# Side-chain swaps in a minibinder against a Lichtheimia ricin B lectin domain

A binder at this site on the ricin B lectin domain-containing protein of Lichtheimia had to accommodate tryptophan rings, charged arginines and exposed backbone groups on one surface of strands and loops. The starting design, a 94-residue minibinder, approached it with two helices. All structures and binding effects described here were computed, and none was tested experimentally.

Target sequence: MKHQAFPTGWFYIQANTHPQHVLTVVDKSWQPGARIELRPAAGEKKHQQWTYNDGFLVNRLSGCVMSVKQAKTNQTLVQGRRLPKDQADTQRWQYGPDNKITLQVHPSCSLNTQQVPRLVVDDEDQEQGGGWSCIEEFVEQTERLSL

Starting binder: QSQEELKKELKELYEYLKDKQYELKQFLQDMRESGNDKADSPSDRWMIEIYRENIKELKKKIRERMEELGEFSGGEDVYSYLEMFQEELEELEQ

Predicted complex (target, then binder):
Amino acid sequence: MKHQAFPTGWFYIQANTHPQHVLTVVDKSWQPGARIELRPAAGEKKHQQWTYNDGFLVNRLSGCVMSVKQAKTNQTLVQGRRLPKDQADTQRWQYGPDNKITLQVHPSCSLNTQQVPRLVVDDEDQEQGGGWSCIEEFVEQTERLSL
Amino acid sequence: QSQEELKKELKELYEYLKDKQYELKQFLQDMRESGNDKADSPSDRWMIEIYRENIKELKKKIRERMEELGEFSGGEDVYSYLEMFQEELEELEQ
Repeated sequence: MKHQAFPTGWFYIQANTHPQHVLTVVDKSWQPGARIELRPAAGEKKHQQWTYNDGFLVNRLSGCVMSVKQAKTNQTLVQGRRLPKDQADTQRWQYGPDNKITLQVHPSCSLNTQQVPRLVVDDEDQEQGGGWSCIEEFVEQTERLSL
Repeated sequence: QSQEELKKELKELYEYLKDKQYELKQFLQDMRESGNDKADSPSDRWMIEIYRENIKELKKKIRERMEELGEFSGGEDVYSYLEMFQEELEELEQ
């Protein structure tokens, strides 16, 4: 098995099927339990930036980690309080060679690129064709006036 | 904008501050108990920075909301509420 590495710094997690849309803590919440969904990237927004630490995807704004409530299919993303590593099956991720993001304990289930991402089985991911990109810096789409 | 909305927001911010302080304390304790190999990693140093930045920003937001609440002409119950919050905030700064 090969995995792709998350970047070592701060990055956005962009859906390949929805350019400029990134995993985002809804409402800029600081609270454990807040939803994580796809939203338009808006420049440098800490609630849309993540870093990878010891298997955890840590949100820059809240310090919470990307989680699901159970390590199984059909689960949606929330941010959660970081658990001790030996209790963190719902919070430790890996980035695969096919651009899939999966739980380390459940590598056959990956996040789909829907508005509200869900863990889905591998067969479904092949049809979606996209996966995720880790982008360290967006070129802000500041309007360039056409003259 | 309303006095009641500000009080509710202050309570929520205070609870977030307590959570982050507890999480930082636990993270530092876990690092110490596992030796210090993880303390040398760039991502562990960034975790500590994240917690400290979060705590700093939450304290700032709390003080700003307390100042906004103090601008209401609602009388002494607003100021009593602010004094209570000031005491709790000071206790958390240990």

Every swap was made in the binder, and each mutant was compared with its parent, the best design at that point.

## W46M

Taken alone, W46M was predicted to bind far more tightly than the parent. On helix 2, the tryptophan had rested against target G9 and W10. Methionine kept that packing and reached target T51, while binder S43 gained a hydrogen bond to the target's Y52 backbone. A flexible chain probably let the helix settle better than a rigid ring had. This mutant became the parent.

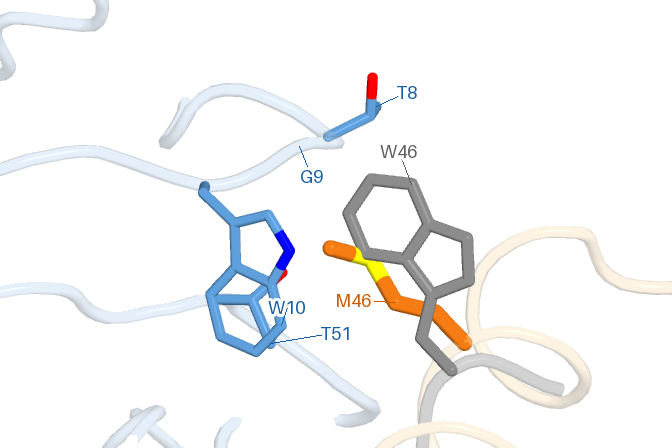
W46M beside target G9, W10 and T51, with the old side chain gray, the new one orange and target residues blue. In every panel, a dashed line is a polar contact in that particular model; the text goes by what most predictions agree on, which may be fewer bonds.

## Y51E

Y51E sharply weakened predicted affinity and was discarded. The helix 2 tyrosine had only grazed target R82, yet the mutant yielded no reliable bound structure. So slight a contact did not explain the loss, though the ring may have supported the binder's own fold.

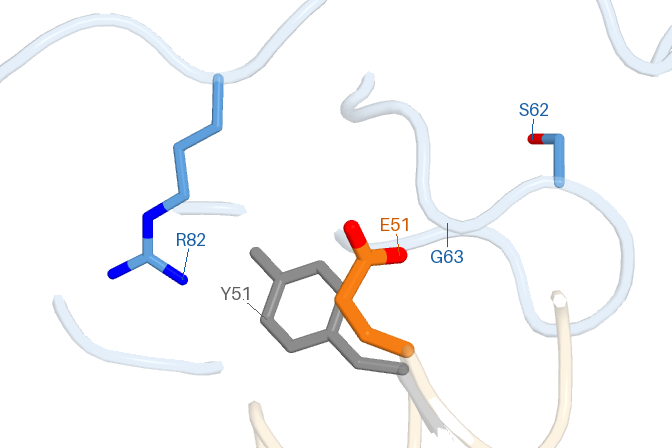
Y51E near target S62, G63 and R82.

## K20D, M47I and N54M

Of the two designs, the parent was by far the better predicted binder. On helix 1, D20 lost the lysine's hydrogen bond to the target's S62 backbone. On helix 2, I47 still lay against target N53 and V58, but M54, packing against target W30 and S62, could not replace the asparagine's bonds to the target's L61 and G63 backbone. These polar losses were plausible causes, although no swap was isolated.

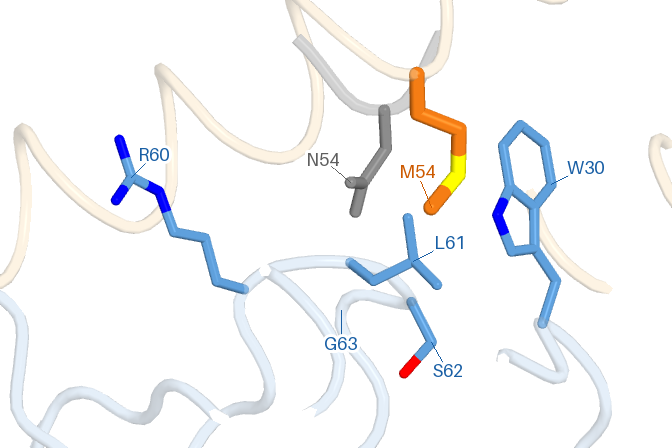
N54M beside target W30, L61, S62 and G63.

## I50L

The computed affinity of I50L came out ahead, and the swap was kept. Leucine retained target W10 and traded target V58 for R60. Branching farther from the backbone, it may have fitted this spot, and helix 2 itself, better than isoleucine.

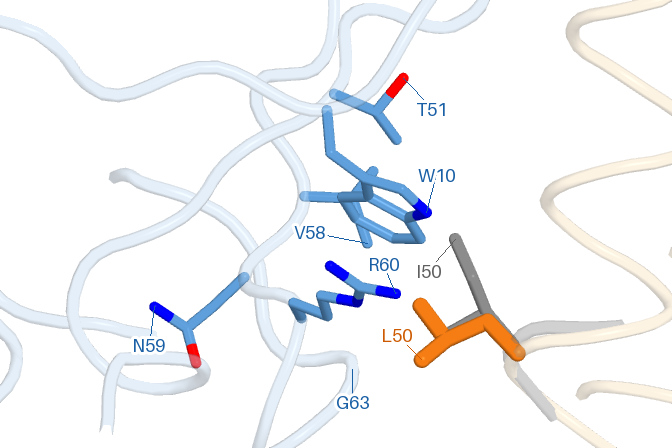
I50L among target W10, V58 and R60.

## E12T, Y16L and K61M

The binder bearing these swaps outperformed the parent in prediction and replaced it. On helix 1, position 12 still only brushed target Q31, while L16 gave up the tyrosine's packing and hydrogen bond there but kept target W30. On helix 2, M61 met W30 as lysine had. Uncharged, aliphatic neighbours may have suited the indole, but the credit could not be divided.

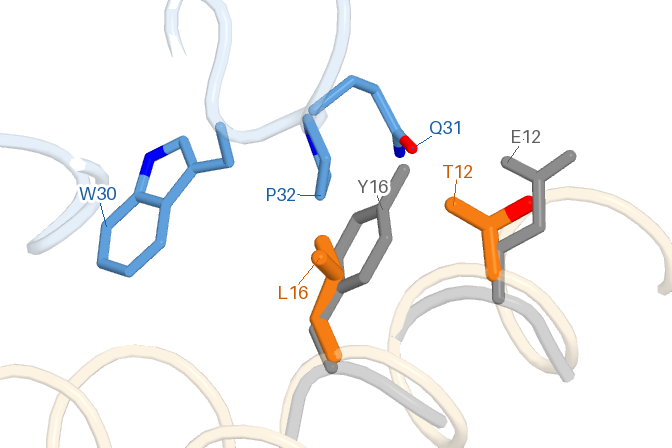
Y16L and E12T near target W30, Q31 and P32.

## E23M

By itself, E23M was expected to bind about as tightly as the parent and was not kept. The helix 1 glutamate had by now only marginal contact with target G63 and R81. Methionine lay against target R82, with no evident benefit.

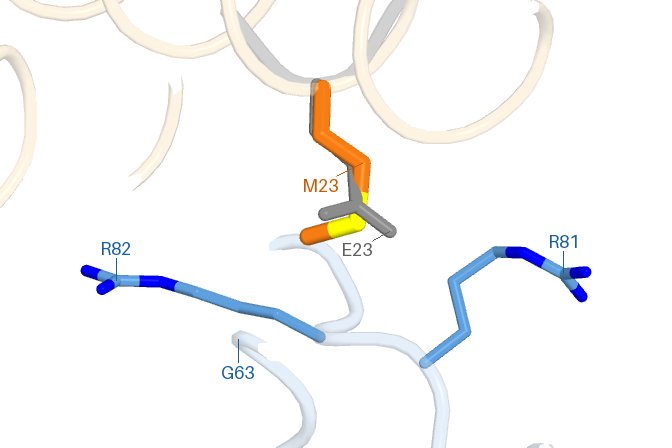
E23M near target G63, R81 and R82.

## E57S

E57S left predicted affinity essentially as it was, and the parent stood. Serine, like glutamate, touched target W30 from helix 2, suggesting that neither length nor charge was needed here.

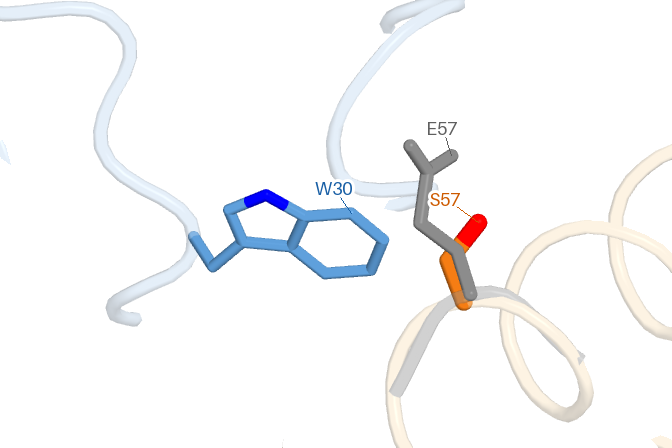
E57S beside target W30.

## E23M, F27L and E53K

Between this mutant and the parent, the models preferred the parent. M23 again met target R82, but L27, also on helix 1, lost the phenylalanine's packing there. Position 53 had no stable target contact with either charge. Since E23M alone was neutral, suspicion fell on the other swaps, particularly the loss of a ring against arginine.

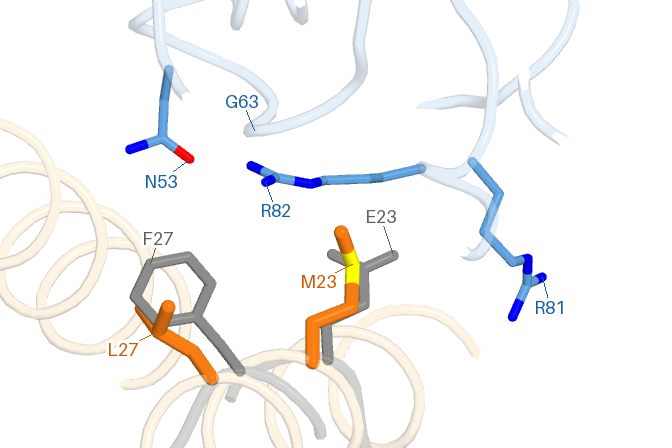
E23M and F27L near target R81 and R82.

## E23M, S34R and D40N

Modelled affinity came out even, so the parent was retained. M23 lay against target R81 and R82. Position 34 on helix 1 and loop position 40 made no lasting target contact before or after, consistent with their tolerating a change of charge.

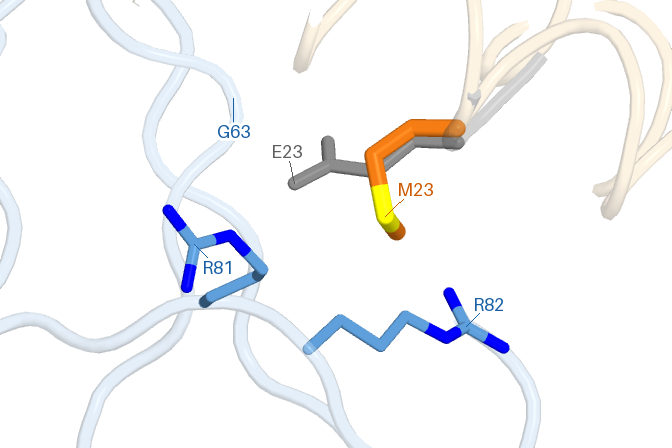
E23M beside target G63, R81 and R82.

## L50Y

The binder bearing L50Y fell far short of the parent in predicted binding. Tyrosine kept target W10 and R60, reached target G63, and hydrogen-bonded to the target backbone at N59, R60, L61 and G63. The added contacts did not explain the result. The larger ring may have been crowded, or its hydroxyl costly to strip of water.

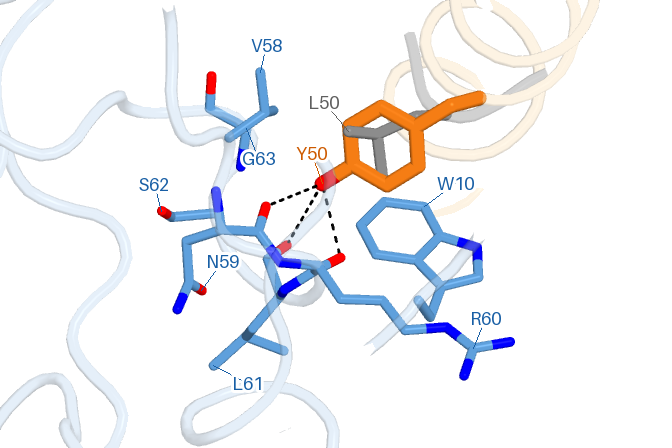
L50Y beside target W10, N59, R60, L61 and G63.

## E23K

On its own, E23K was predicted to bind as tightly as the parent and was set aside. Lysine packed against target R82 and hydrogen-bonded to its backbone, while binder F27 lost its contact there. One interaction may simply have replaced another.

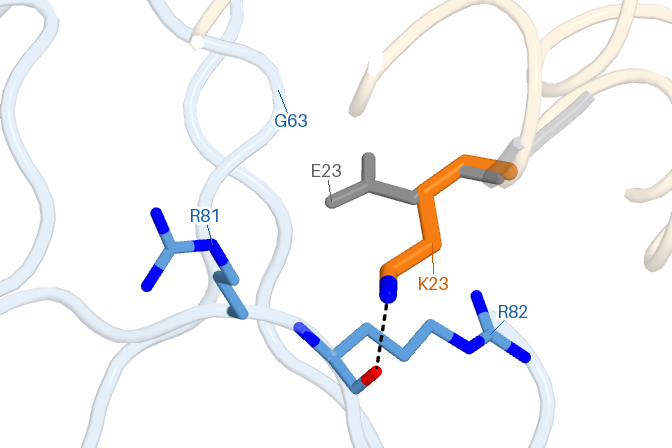
E23K near target G63, R81 and R82.

## D44E, E57Y and L58V

These helix 2 swaps lowered predicted affinity and were dropped. Y57 and V58 still touched target W30, but binder M61 no longer did. E44 lost the aspartate's hydrogen bond to target N53, and binder S43 lost its bond to the target's Y52 backbone. Either region could have been responsible.

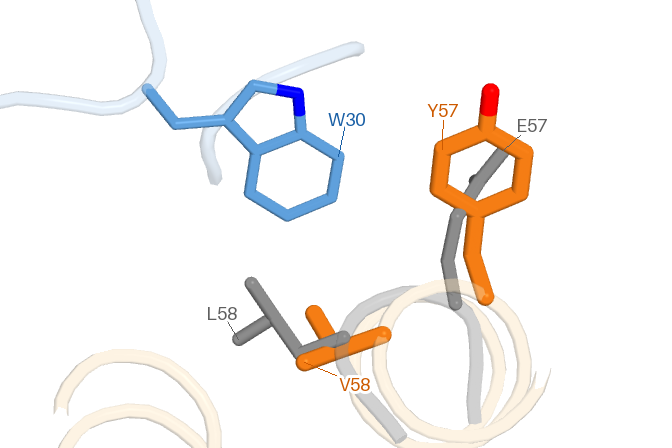
E57Y and L58V beside target W30.

## D44P, E53K and L58Y

The parent was much the stronger predicted binder, and the mutant had no dependable docked arrangement. Proline removed the side chain that had bonded to target N53 and may have distorted helix 2, while tyrosine added bulk where leucine had met target W30. With E53K also present, the cause remained unresolved.

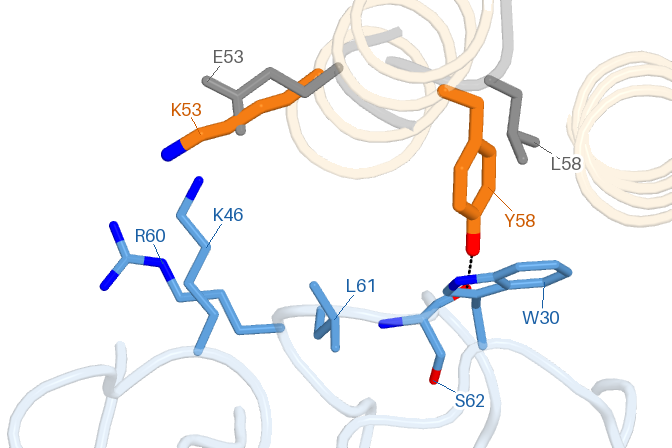
L58Y and E53K near target W30, K46 and R60.

## F27L, S43D and M61F

This mutant's computed affinity came out behind, and it was not pursued. F61 preserved packing against target W30, but L27 again lost target R82. D43 gave up the serine's hydrogen bonds to target Y52 and N53, and binder D44 lost its bond to N53 too. Adjacent aspartates may have unsettled this polar patch, though S43D was not tested alone.

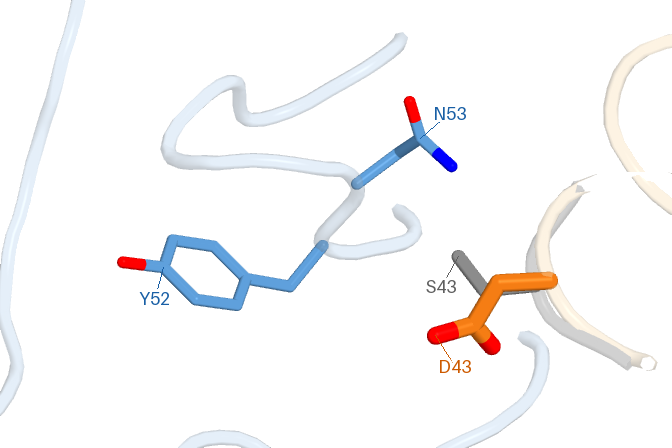
S43D beside target Y52 and N53.

## D44E, M47V and E57L

The binder bearing this set underperformed the parent in the models. L57 stayed on target W30, but the shorter V47 no longer reached target V58. E44 again lost its bond to target N53, as did binder S43 its bond to target Y52, and binder M61 left W30. The loss could have been shared among the swaps.

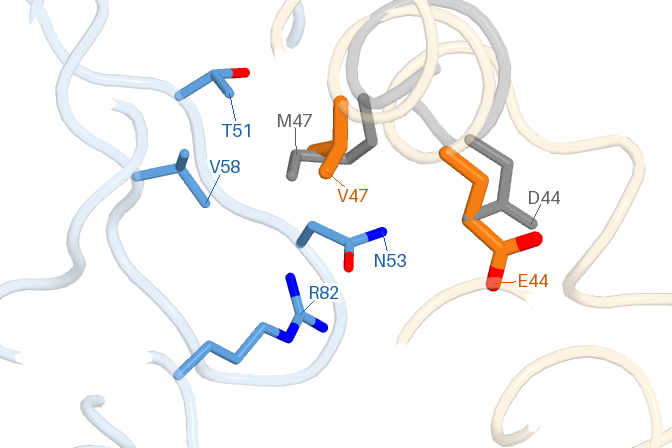
M47V and D44E near target N53 and V58.

## D44E, M47L and E57D

Together, these swaps were expected to bind less tightly than the parent. L47 preserved contact with target N53 and V58, whereas D57 scarcely reached target W30. As in every D44E mutant, the bonds from position 44 to target N53 and from binder S43 to target Y52 disappeared, suggesting that glutamate was too long.

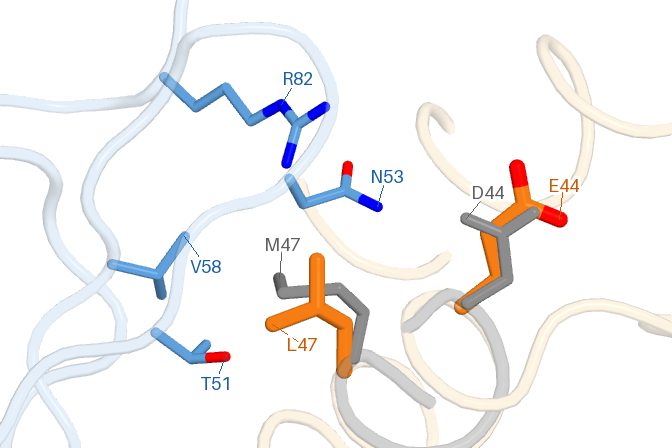
M47L and D44E near target N53 and V58.

## M47Q

M47Q greatly weakened predicted affinity and was rejected. Methionine had covered target N53 and V58, but with glutamine the binder docked differently, leaving Q47 just brushing target W30. A polar amide of similar length apparently could not substitute for a nonpolar chain against valine.

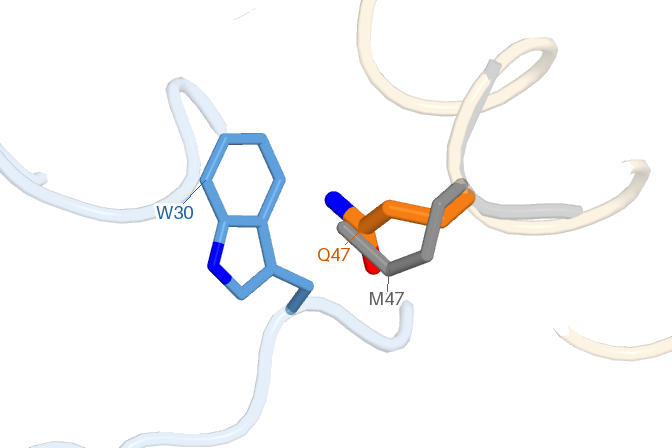
M47Q near target W30, with the old binder laid onto the new pose.

## E57D

Neither E57D nor the parent was the better predicted binder, so the parent remained. Aspartate still touched target W30, and binder E53 gained a salt bridge to target K46 without evident benefit. The earlier loss with D44E, M47L and E57D therefore probably arose at position 44 or 47.

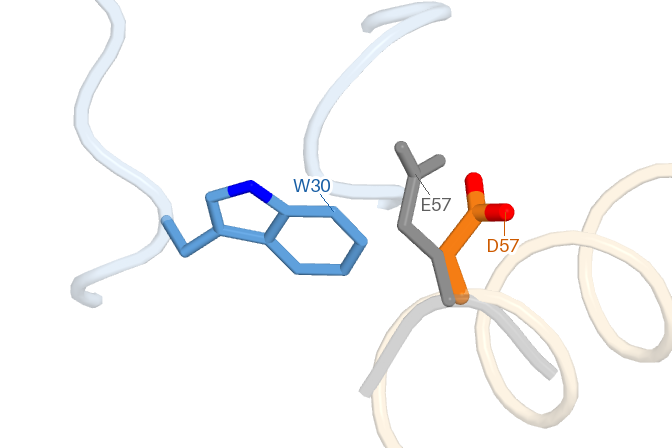
E57D beside target W30.

## The final design and what the target favors

The best design carried E12T, Y16L, W46M, I50L and K61M. It was predicted to bind far better than the start, with a confidently modelled interface.

Final binder: QSQEELKKELKTLYELLKDKQYELKQFLQDMRESGNDKADSPSDRMMIELYRENIKELKKMIRERMEELGEFSGGEDVYSYLEMFQEELEELEQ

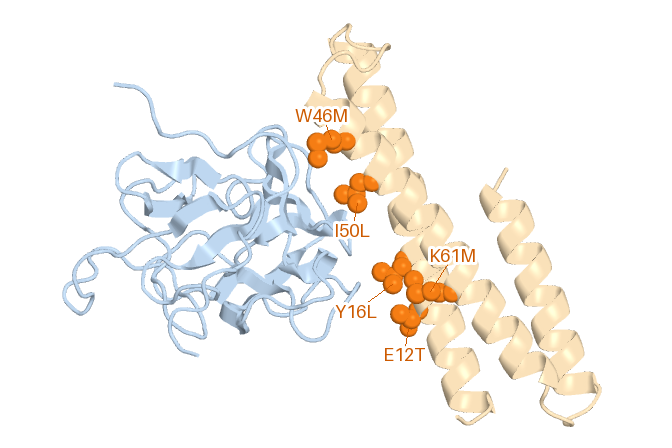
The final complex, with the target pale blue, the binder pale orange and side chains that differ from the start as orange spheres.

The predictions favored medium-sized nonpolar side chains along helix 2: M46 against target G9, W10 and T51, M47 against target N53 and V58, and L50 against target W10 and R60. Binder L16, L58 and M61 gave target W30 similar surroundings, although their separate contributions were not established.

Mutants with several swaps supported, less directly, keeping binder S43 and D44 bonded at target Y52 and N53, K20 and N54 bonded to the target's S62 and L61 backbone, and F27 against target R82. Binder D19 paired with target R81 but was never varied. Positions 23 and 57 tolerated the single swaps tried, without gain.

The predictions argued against tryptophan at binder position 46, tyrosine at 50, glutamine at 47 and glutamate in place of Y51, and more tentatively against lengthening D44. Fit appeared to matter more to this target than added contacts.